The target is a DUF721 domain-containing protein from a Flavobacteriales bacterium.

Target sequence: MKKNNLNSINKIIKKIVSNPKLSIRLEELDAIEIWYNLIGDNLKKYILDSRVSEGVLYVKVKSATVKNELFYRKEMLIDKINSELKKQLIQDINIK

Starting nanobody, numbered sequentially rather than by an antibody scheme: QVQLVESVGGLVQPGDSLRLSCAASGPTLPIYVMAWFRQVPGKEREFVSHITWDDDTGYADSVEGRFTISRDSAKRTVYLQMNTLAPEDTAAYYCAADVLGFRGTWDSDFYASWGQGTLVTVSS

Computed backbone of the complex, before any changes:
């Protein structure tokens, strides 16, 4: 049985929209936004970089005091980020 | 974020007392620390007092013995009782909340949520 051209185009569009790589990247960006909202504006000045890769939130911090405070709160931060995402995306936070 | 609303401050005489309140609203997430800070124009924000979720309290040296922090968990409200007020207590008073449980409770950098502040003036 042949599929018509419209049906084939719809399948291609659904594959593009359902791209797992794009969906994961959007969730990673949401996680970063939630992360910044959780720590608040006053701490942002100490954060040099935040990125997510393979379930790990990588954070570069320019203050030893802030680094230590965040380190001891990693599990709580992970739980709060994932709860707001409604998905277990973040498995660990790497603080350098 | 948790939203914080301070009570109206006031104009009082030296030696008077005043009680401030701060009510938290928004997400029902636990608040680990609530604190009061104050700021005189042209100076940096100064720690006044904090109270933790388990009722541990701390005070700046300048107010210890005169100020008392307390909370009502049922109302999600913190109070600052200010006794024996002096002109040096004149400031804008800010309520702050920490939902992450940072240990640096005296450092304003570790509070993500803030009220808009209320003016307390101690004159003459």
């Amino acid at each position: 049985m042949k599929k018509n051209n419209l049906n084939s185009i719809n399948k291609i569009i659904k594959k593009i929209v359902s791209n797992p790589k794009l969906s994961i990247r959007l969730e990673e960006l949401d996680a970063i936004e939630i992360w910044y909202n959780l720590i608040g504006d006053n701490l942002k000045k100490y954060i040099l970089d935040s990125r997510v890769s393979e379930g790990v939130l990588y954070v570069k911090v320019k203050s030893a005091t802030v680094k230590n405070e965040l380190f001891y709160r990693k599990e709580m931060l992970i739980d709060k980020i994932n709860s707001e995402l409604k998905k277990q995306l973040i498995q660990d936070i790497n603080i350098k | 974020q948790v939203q914080l609303v301070e009570s109206v401050g006031g104009l009082v005489q030296p030696g008077d007392s005043l009680r401030l309140s701060c009510a938290a609203s928004g997400p029902t997430l636990p608040i680990y620390v609530m604190a009061w800070f104050r700021q005189v124009p042209g100076k940096e924000r100064e720690f006044v007092s904090h109270i933790t979720w388990d009722d541990d309290t701390g005070y700046a040296d300048s107010v210890e013995g005169r100020f008392t922090i307390s909370r009502d968990s049922a109302k999600r409200t913190v109070y600052l009782q200010m006794n024996t007020l002096a002109p040096e207590d004149t400031a804008a008073y800010y309520c702050a909340a920490d939902v992450l449980g940072f240990r640096g409770t005296w450092d304003s950098d570790f509070y993500a949520s803030w009220g808009q502040g209320t003016l307390v003036t101690v004159s003459s």

Every structure and every verdict on binding here comes from prediction, with nothing measured.

## Tryptophan at 109

Problem: What happens when the binder's CDR3 loop takes D to W at position 109?

Solution: Computed binding goes down sharply, so the starting design remains the baseline. D109 lies against the target's N42 and Y46, forming a salt bridge with K45 and a hydrogen bond with Y46. The variant has no reliable modelled placement, plausibly because bulky, neutral tryptophan cannot replace that charge pairing.

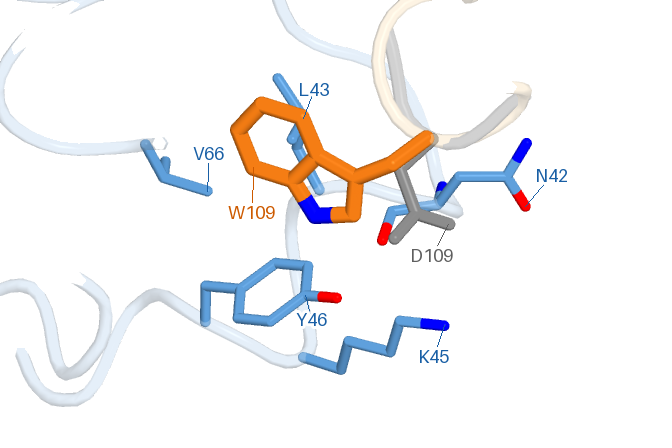
D to W at 109 on the earlier pose, with the old side chain gray, the new orange, and target N42, L43, K45, Y46 and V66 blue. These views use one predicted model apiece and draw its polar contacts as dashes; the text counts only contacts that most of the models share.

## Threonine at 103

Problem: How does R to T at position 103, in CDR3, compare?

Solution: The variant is predicted to bind more tightly and becomes the baseline. R103 hydrogen-bonds to the target's E69 through its backbone. T103 keeps that bond and adds one from its hydroxyl, a good partner for a carboxylate and the likely source of the gain.

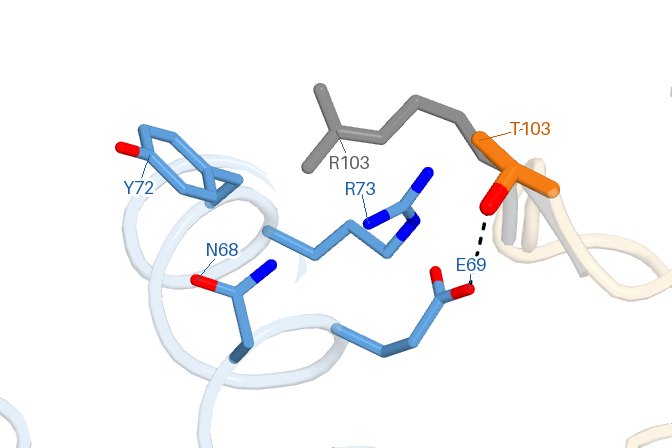
R to T at 103, with target N68, E69, Y72 and R73.

## Leucine at 99

Problem: What does V to L at position 99, in CDR3, do?

Solution: Predicted affinity is lower, and valine stays. V99 only grazes the target's M76 and K80, while L99 grazes L38 and K80. Such faint contacts do not explain the loss.

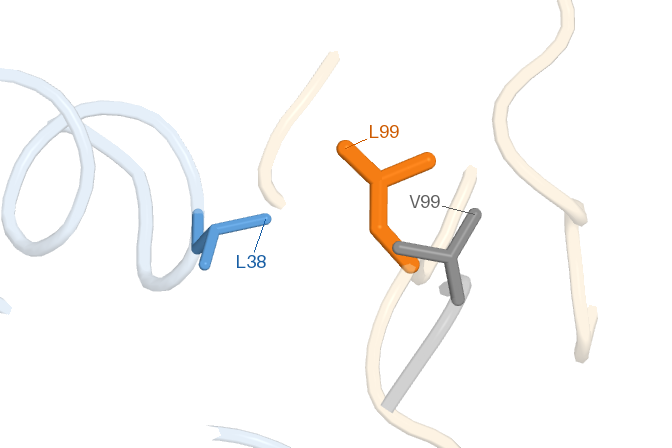
V to L at 99, with target L38.

## Position 109 alongside T103

Problem: With T103 in the binder, how does D to W at position 109 fare?

Solution: It underperforms badly in silico and is dropped. The binder sits differently, with W109 against the target's M76. Aspartate's links to N42, K45 and Y46 are gone, suggesting that they help hold the loop in place.

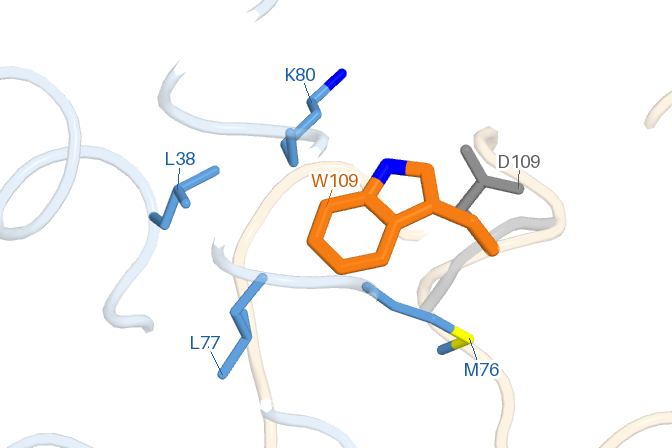
D to W at 109, with the old binder overlaid on the new pose, near target L38, M76, L77 and K80.

## Arginine at 104

Problem: What follows from G to R at position 104, in CDR3?

Solution: Computed binding goes up, and R104 joins T103 in the baseline. Glycine offers just a backbone hydrogen bond to the target's E69. Arginine preserves it and also rests against T65 and E69. The added surface probably helps, and positive charge may suit the acidic neighbour, although no salt bridge is modelled.

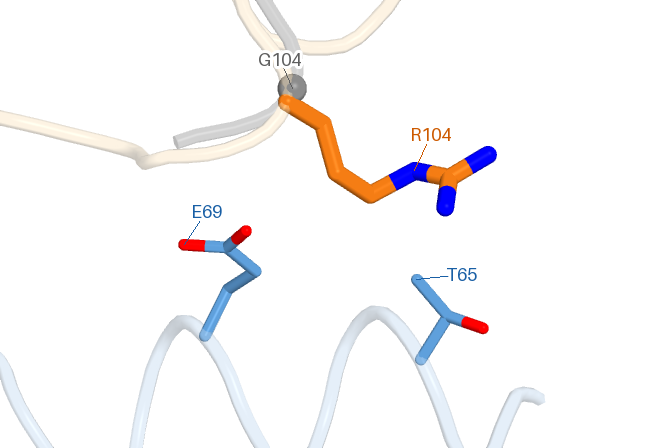
G to R at 104, with target T65 and E69.

## Aspartate at 102

Problem: What is the effect of F to D at position 102, in CDR3?

Solution: The substitution is predicted to be very harmful, so the baseline stands. F102 nestles against the target's L43, E69 and L70, whereas the variant finds no dependable placement. Aspartate presumably forfeits the hydrophobic contact with the leucines while bringing negative charge near E69.

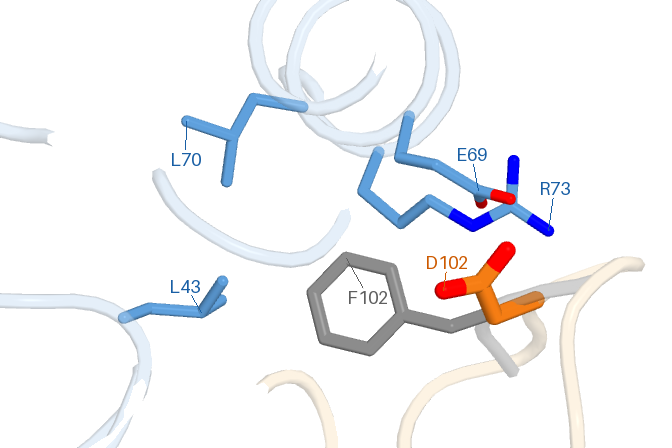
F to D at 102 on the earlier pose, with target L43, E69, L70 and R73.

## Leucine at 30

Problem: Does P to L at position 30, in CDR1, matter?

Solution: It is predicted to be harmless but no better, and is not kept. Neither residue touches the target consistently. Elsewhere, binder L100 gains contact with target V66, binder T103 with I39, and binder F110 with L38, without net benefit.

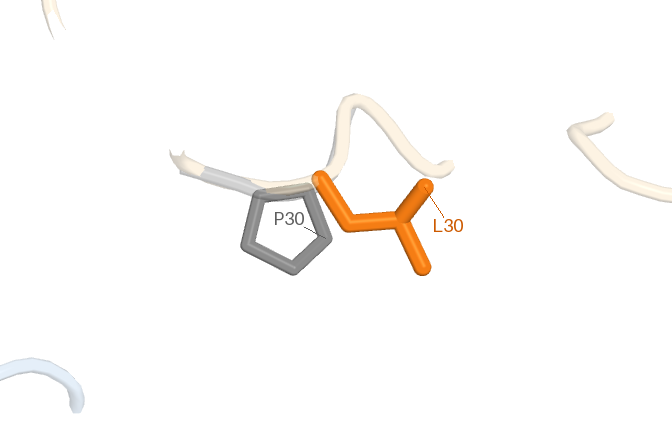
P to L at 30, with the old binder overlaid on the new pose and no target residue close enough to draw.

## Proline at 108

Problem: How does the binder respond to S to P at position 108, in CDR3?

Solution: Predicted affinity is about the same, and serine stays. Both residues hydrogen-bond to the target's N42 through the backbone, so the serine hydroxyl appears dispensable and proline's rigid ring seems tolerated.

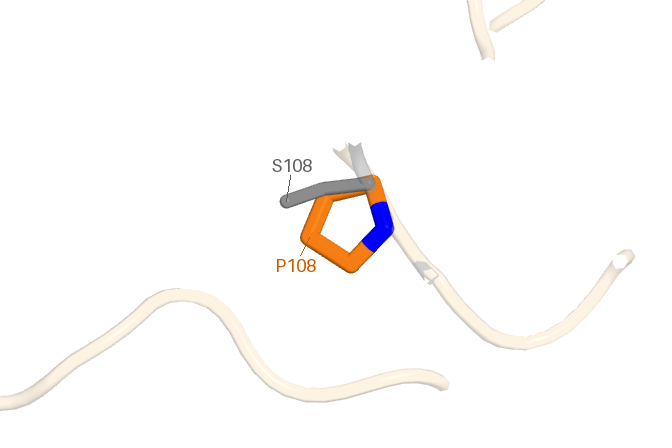
S to P at 108, with no target residue close enough to draw.

## Tyrosine at 102

Problem: What about F to Y at binder position 102?

Solution: This variant is predicted to bind far more weakly and is set aside. The ring still meets the target's L43, but trades E69 and L70 for I39 and L77. Tyrosine adds only a hydroxyl, so the original site may lack room or a partner for that polar tip.

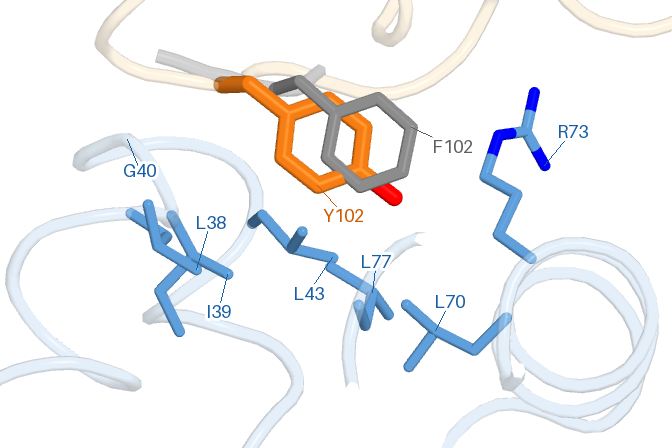
F to Y at 102, with the old binder overlaid on the new pose, near target L38, I39, G40, L43, L70, R73 and L77.

## Arginine at 101

Problem: What comes of G to R at position 101, in CDR3?

Solution: Computed binding goes down steeply, leaving the baseline unchanged. G101 makes a backbone hydrogen bond to the target's R73, while the variant cannot be placed with confidence. A side chain may crowd this close approach, and arginine could also repel R73.

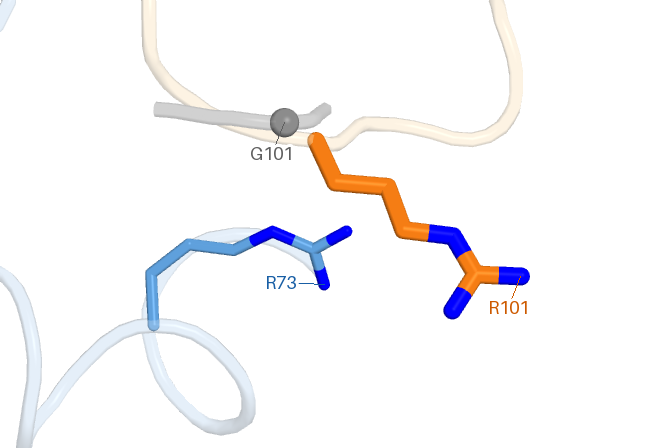
G to R at 101 on the earlier pose, with target R73.

## Leucine at 102

Problem: How does F to L at binder position 102 perform?

Solution: Predicted affinity is much lower, and phenylalanine is retained. L102 contacts the target's I39 and R73 instead of L43, E69 and L70. Binder F110 gains contact with L38 and a backbone hydrogen bond to R73, which fails to compensate. Together with aspartate and tyrosine, this suggests that the site needs phenylalanine's shape as well as its hydrophobicity.

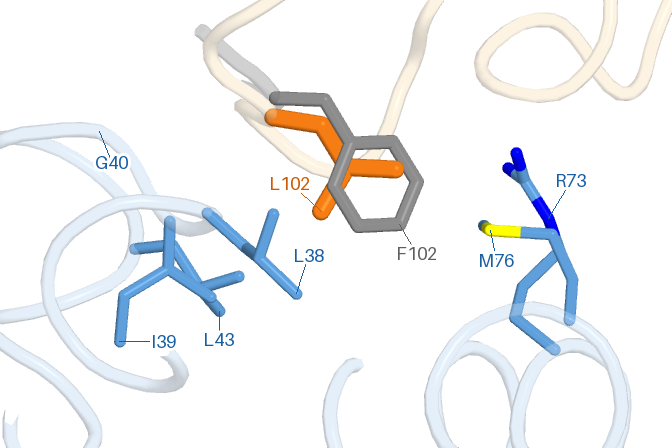
F to L at 102, with the old binder overlaid on the new pose, near target L38, I39, G40, L43, R73 and M76.

## Alanine at 110

Problem: What happens with F to A at position 110, in CDR3?

Solution: The variant underperforms severely in silico and is discarded. F110 covers the target's L43, V66 and E69, and with alanine no trustworthy arrangement emerges. A methyl group is probably too small for this largely nonpolar patch.

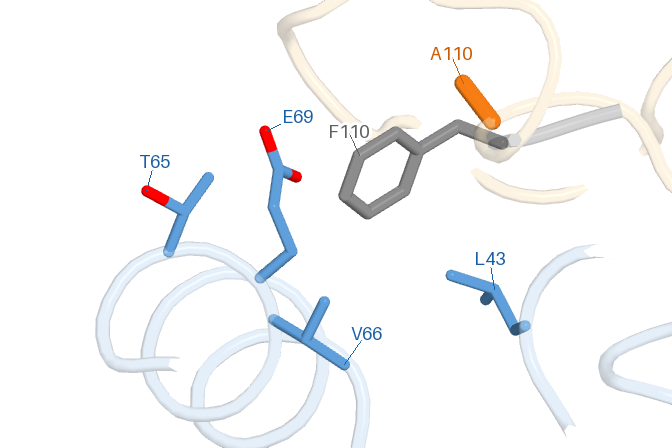
F to A at 110 on the earlier pose, with target L43, T65, V66 and E69.

## Tyrosine at 101

Problem: Where does G to Y at binder position 101 lead?

Solution: The substitution is predicted to be harmful, so glycine stays. Y101 leans on the target's N42, and the backbone bond to R73 disappears. The new contact apparently does not repay that loss.

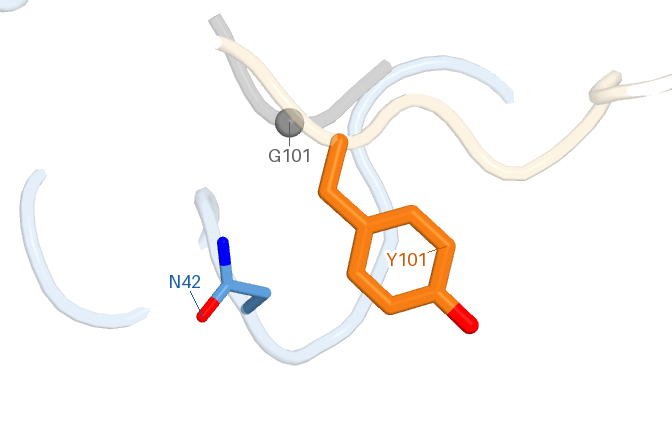
G to Y at 101, with the old binder overlaid on the new pose, near target N42.

## Position 109 alongside T103 and R104

Problem: With both T103 and R104 in the binder, what does D to W at position 109 do?

Solution: Predicted affinity is again far lower, and aspartate remains. W109 touches the target's Y46, but loses the hydrogen bond to it, the K45 salt bridge and the N42 contact. Aromatic contact seems a poor replacement for these polar links.

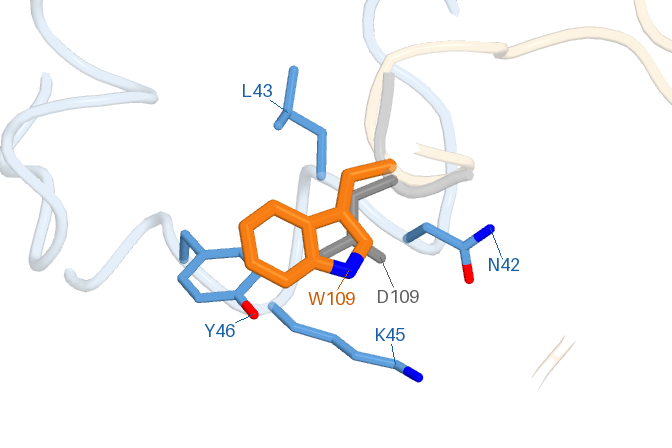
D to W at 109, with target N42, L43, K45 and Y46.

## Leucine at 103

Problem: How does T to L at binder position 103 compare?

Solution: The variant is predicted to bind more weakly, so threonine is kept. Like the original arginine, leucine makes the backbone bond to the target's E69 without the side-chain bond. This supports the inference that threonine's hydroxyl provides its advantage.

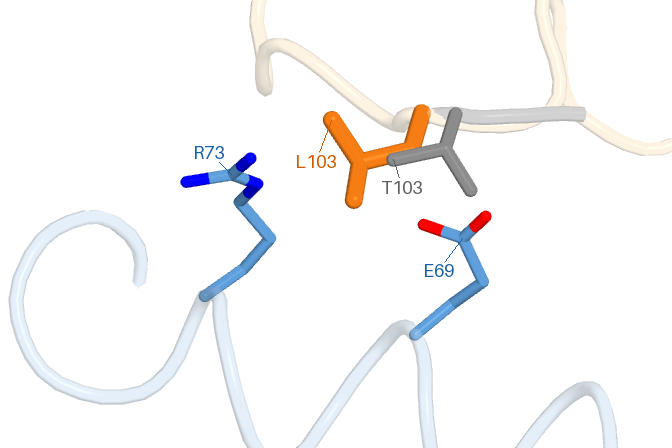
T to L at 103, with target E69 and R73.

## Serine at 101

Problem: What results from G to S at binder position 101?

Solution: Computed binding goes down a long way, and the baseline holds. S101 merely brushes the target's I39, N42 and L43, with no bond to R73. Since small serine suffers more than tyrosine, bulk alone is no explanation. The loop may need a backbone shape that glycine adopts most easily.

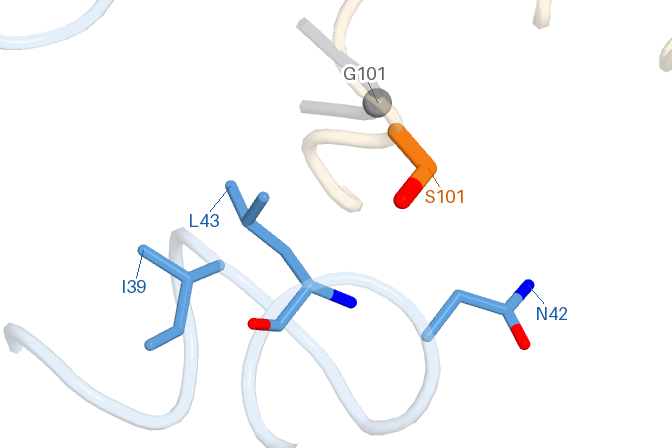
G to S at 101, with the old binder overlaid on the new pose, near target I39, N42 and L43.

## Leucine at 32

Problem: What does Y to L at position 32, in CDR1, change?

Solution: Computed binding is essentially level, and the substitution is not adopted. Y32 rests on the target's M76, whereas L32 meets N42, so the M76 contact looks replaceable.

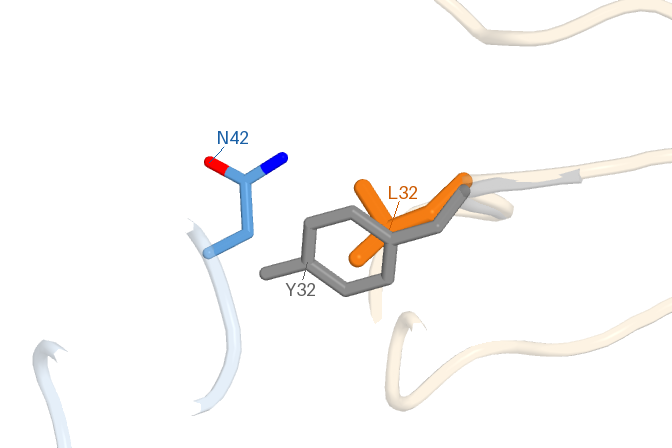
Y to L at 32, with the old binder overlaid on the new pose, near target N42.

## What the predictions favor

The best design carries R to T at position 103 and G to R at position 104. It has a confidently modelled interface and far outperforms the starting nanobody in silico.

Final sequence: QVQLVESVGGLVQPGDSLRLSCAASGPTLPIYVMAWFRQVPGKEREFVSHITWDDDTGYADSVEGRFTISRDSAKRTVYLQMNTLAPEDTAAYYCAADVLGFTRTWDSDFYASWGQGTLVTVSS

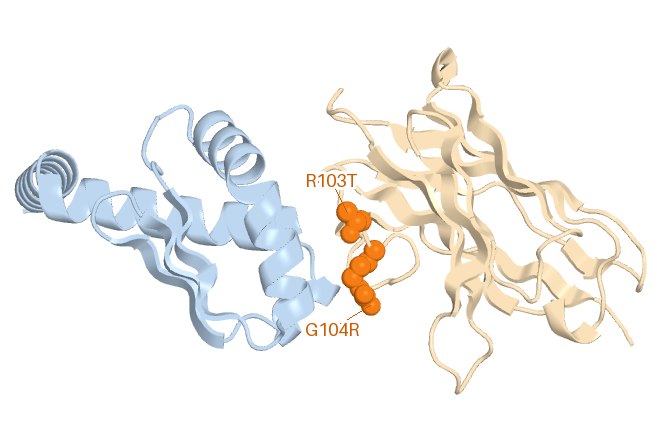
The final complex, with the target pale blue, the binder pale orange and the changed side chains as orange spheres.

The predictions favor a CDR3 that combines hydrophobic fit with precise polar contacts on the target's helices. Binder positions 102 and 110 are best served by phenylalanine, the former against target L43 and L70 and the latter against L43 and V66. Position 109 wants aspartate, paired with target K45 and Y46. Beside target E69, a small hydrogen-bond donor suits binder position 103 and a long, basic side chain suits 104. Binder L100 and G101 hold target R73 through their backbones, with L100 also covering M76, L77 and K80.

Binder positions 30, 32 and 108 tolerate the substitutions tried, without predicted gain. The changes to avoid are a side chain at 101, a replacement for the ring at 102, a much smaller residue at 110, tryptophan at 109, and leucine at 99 or 103.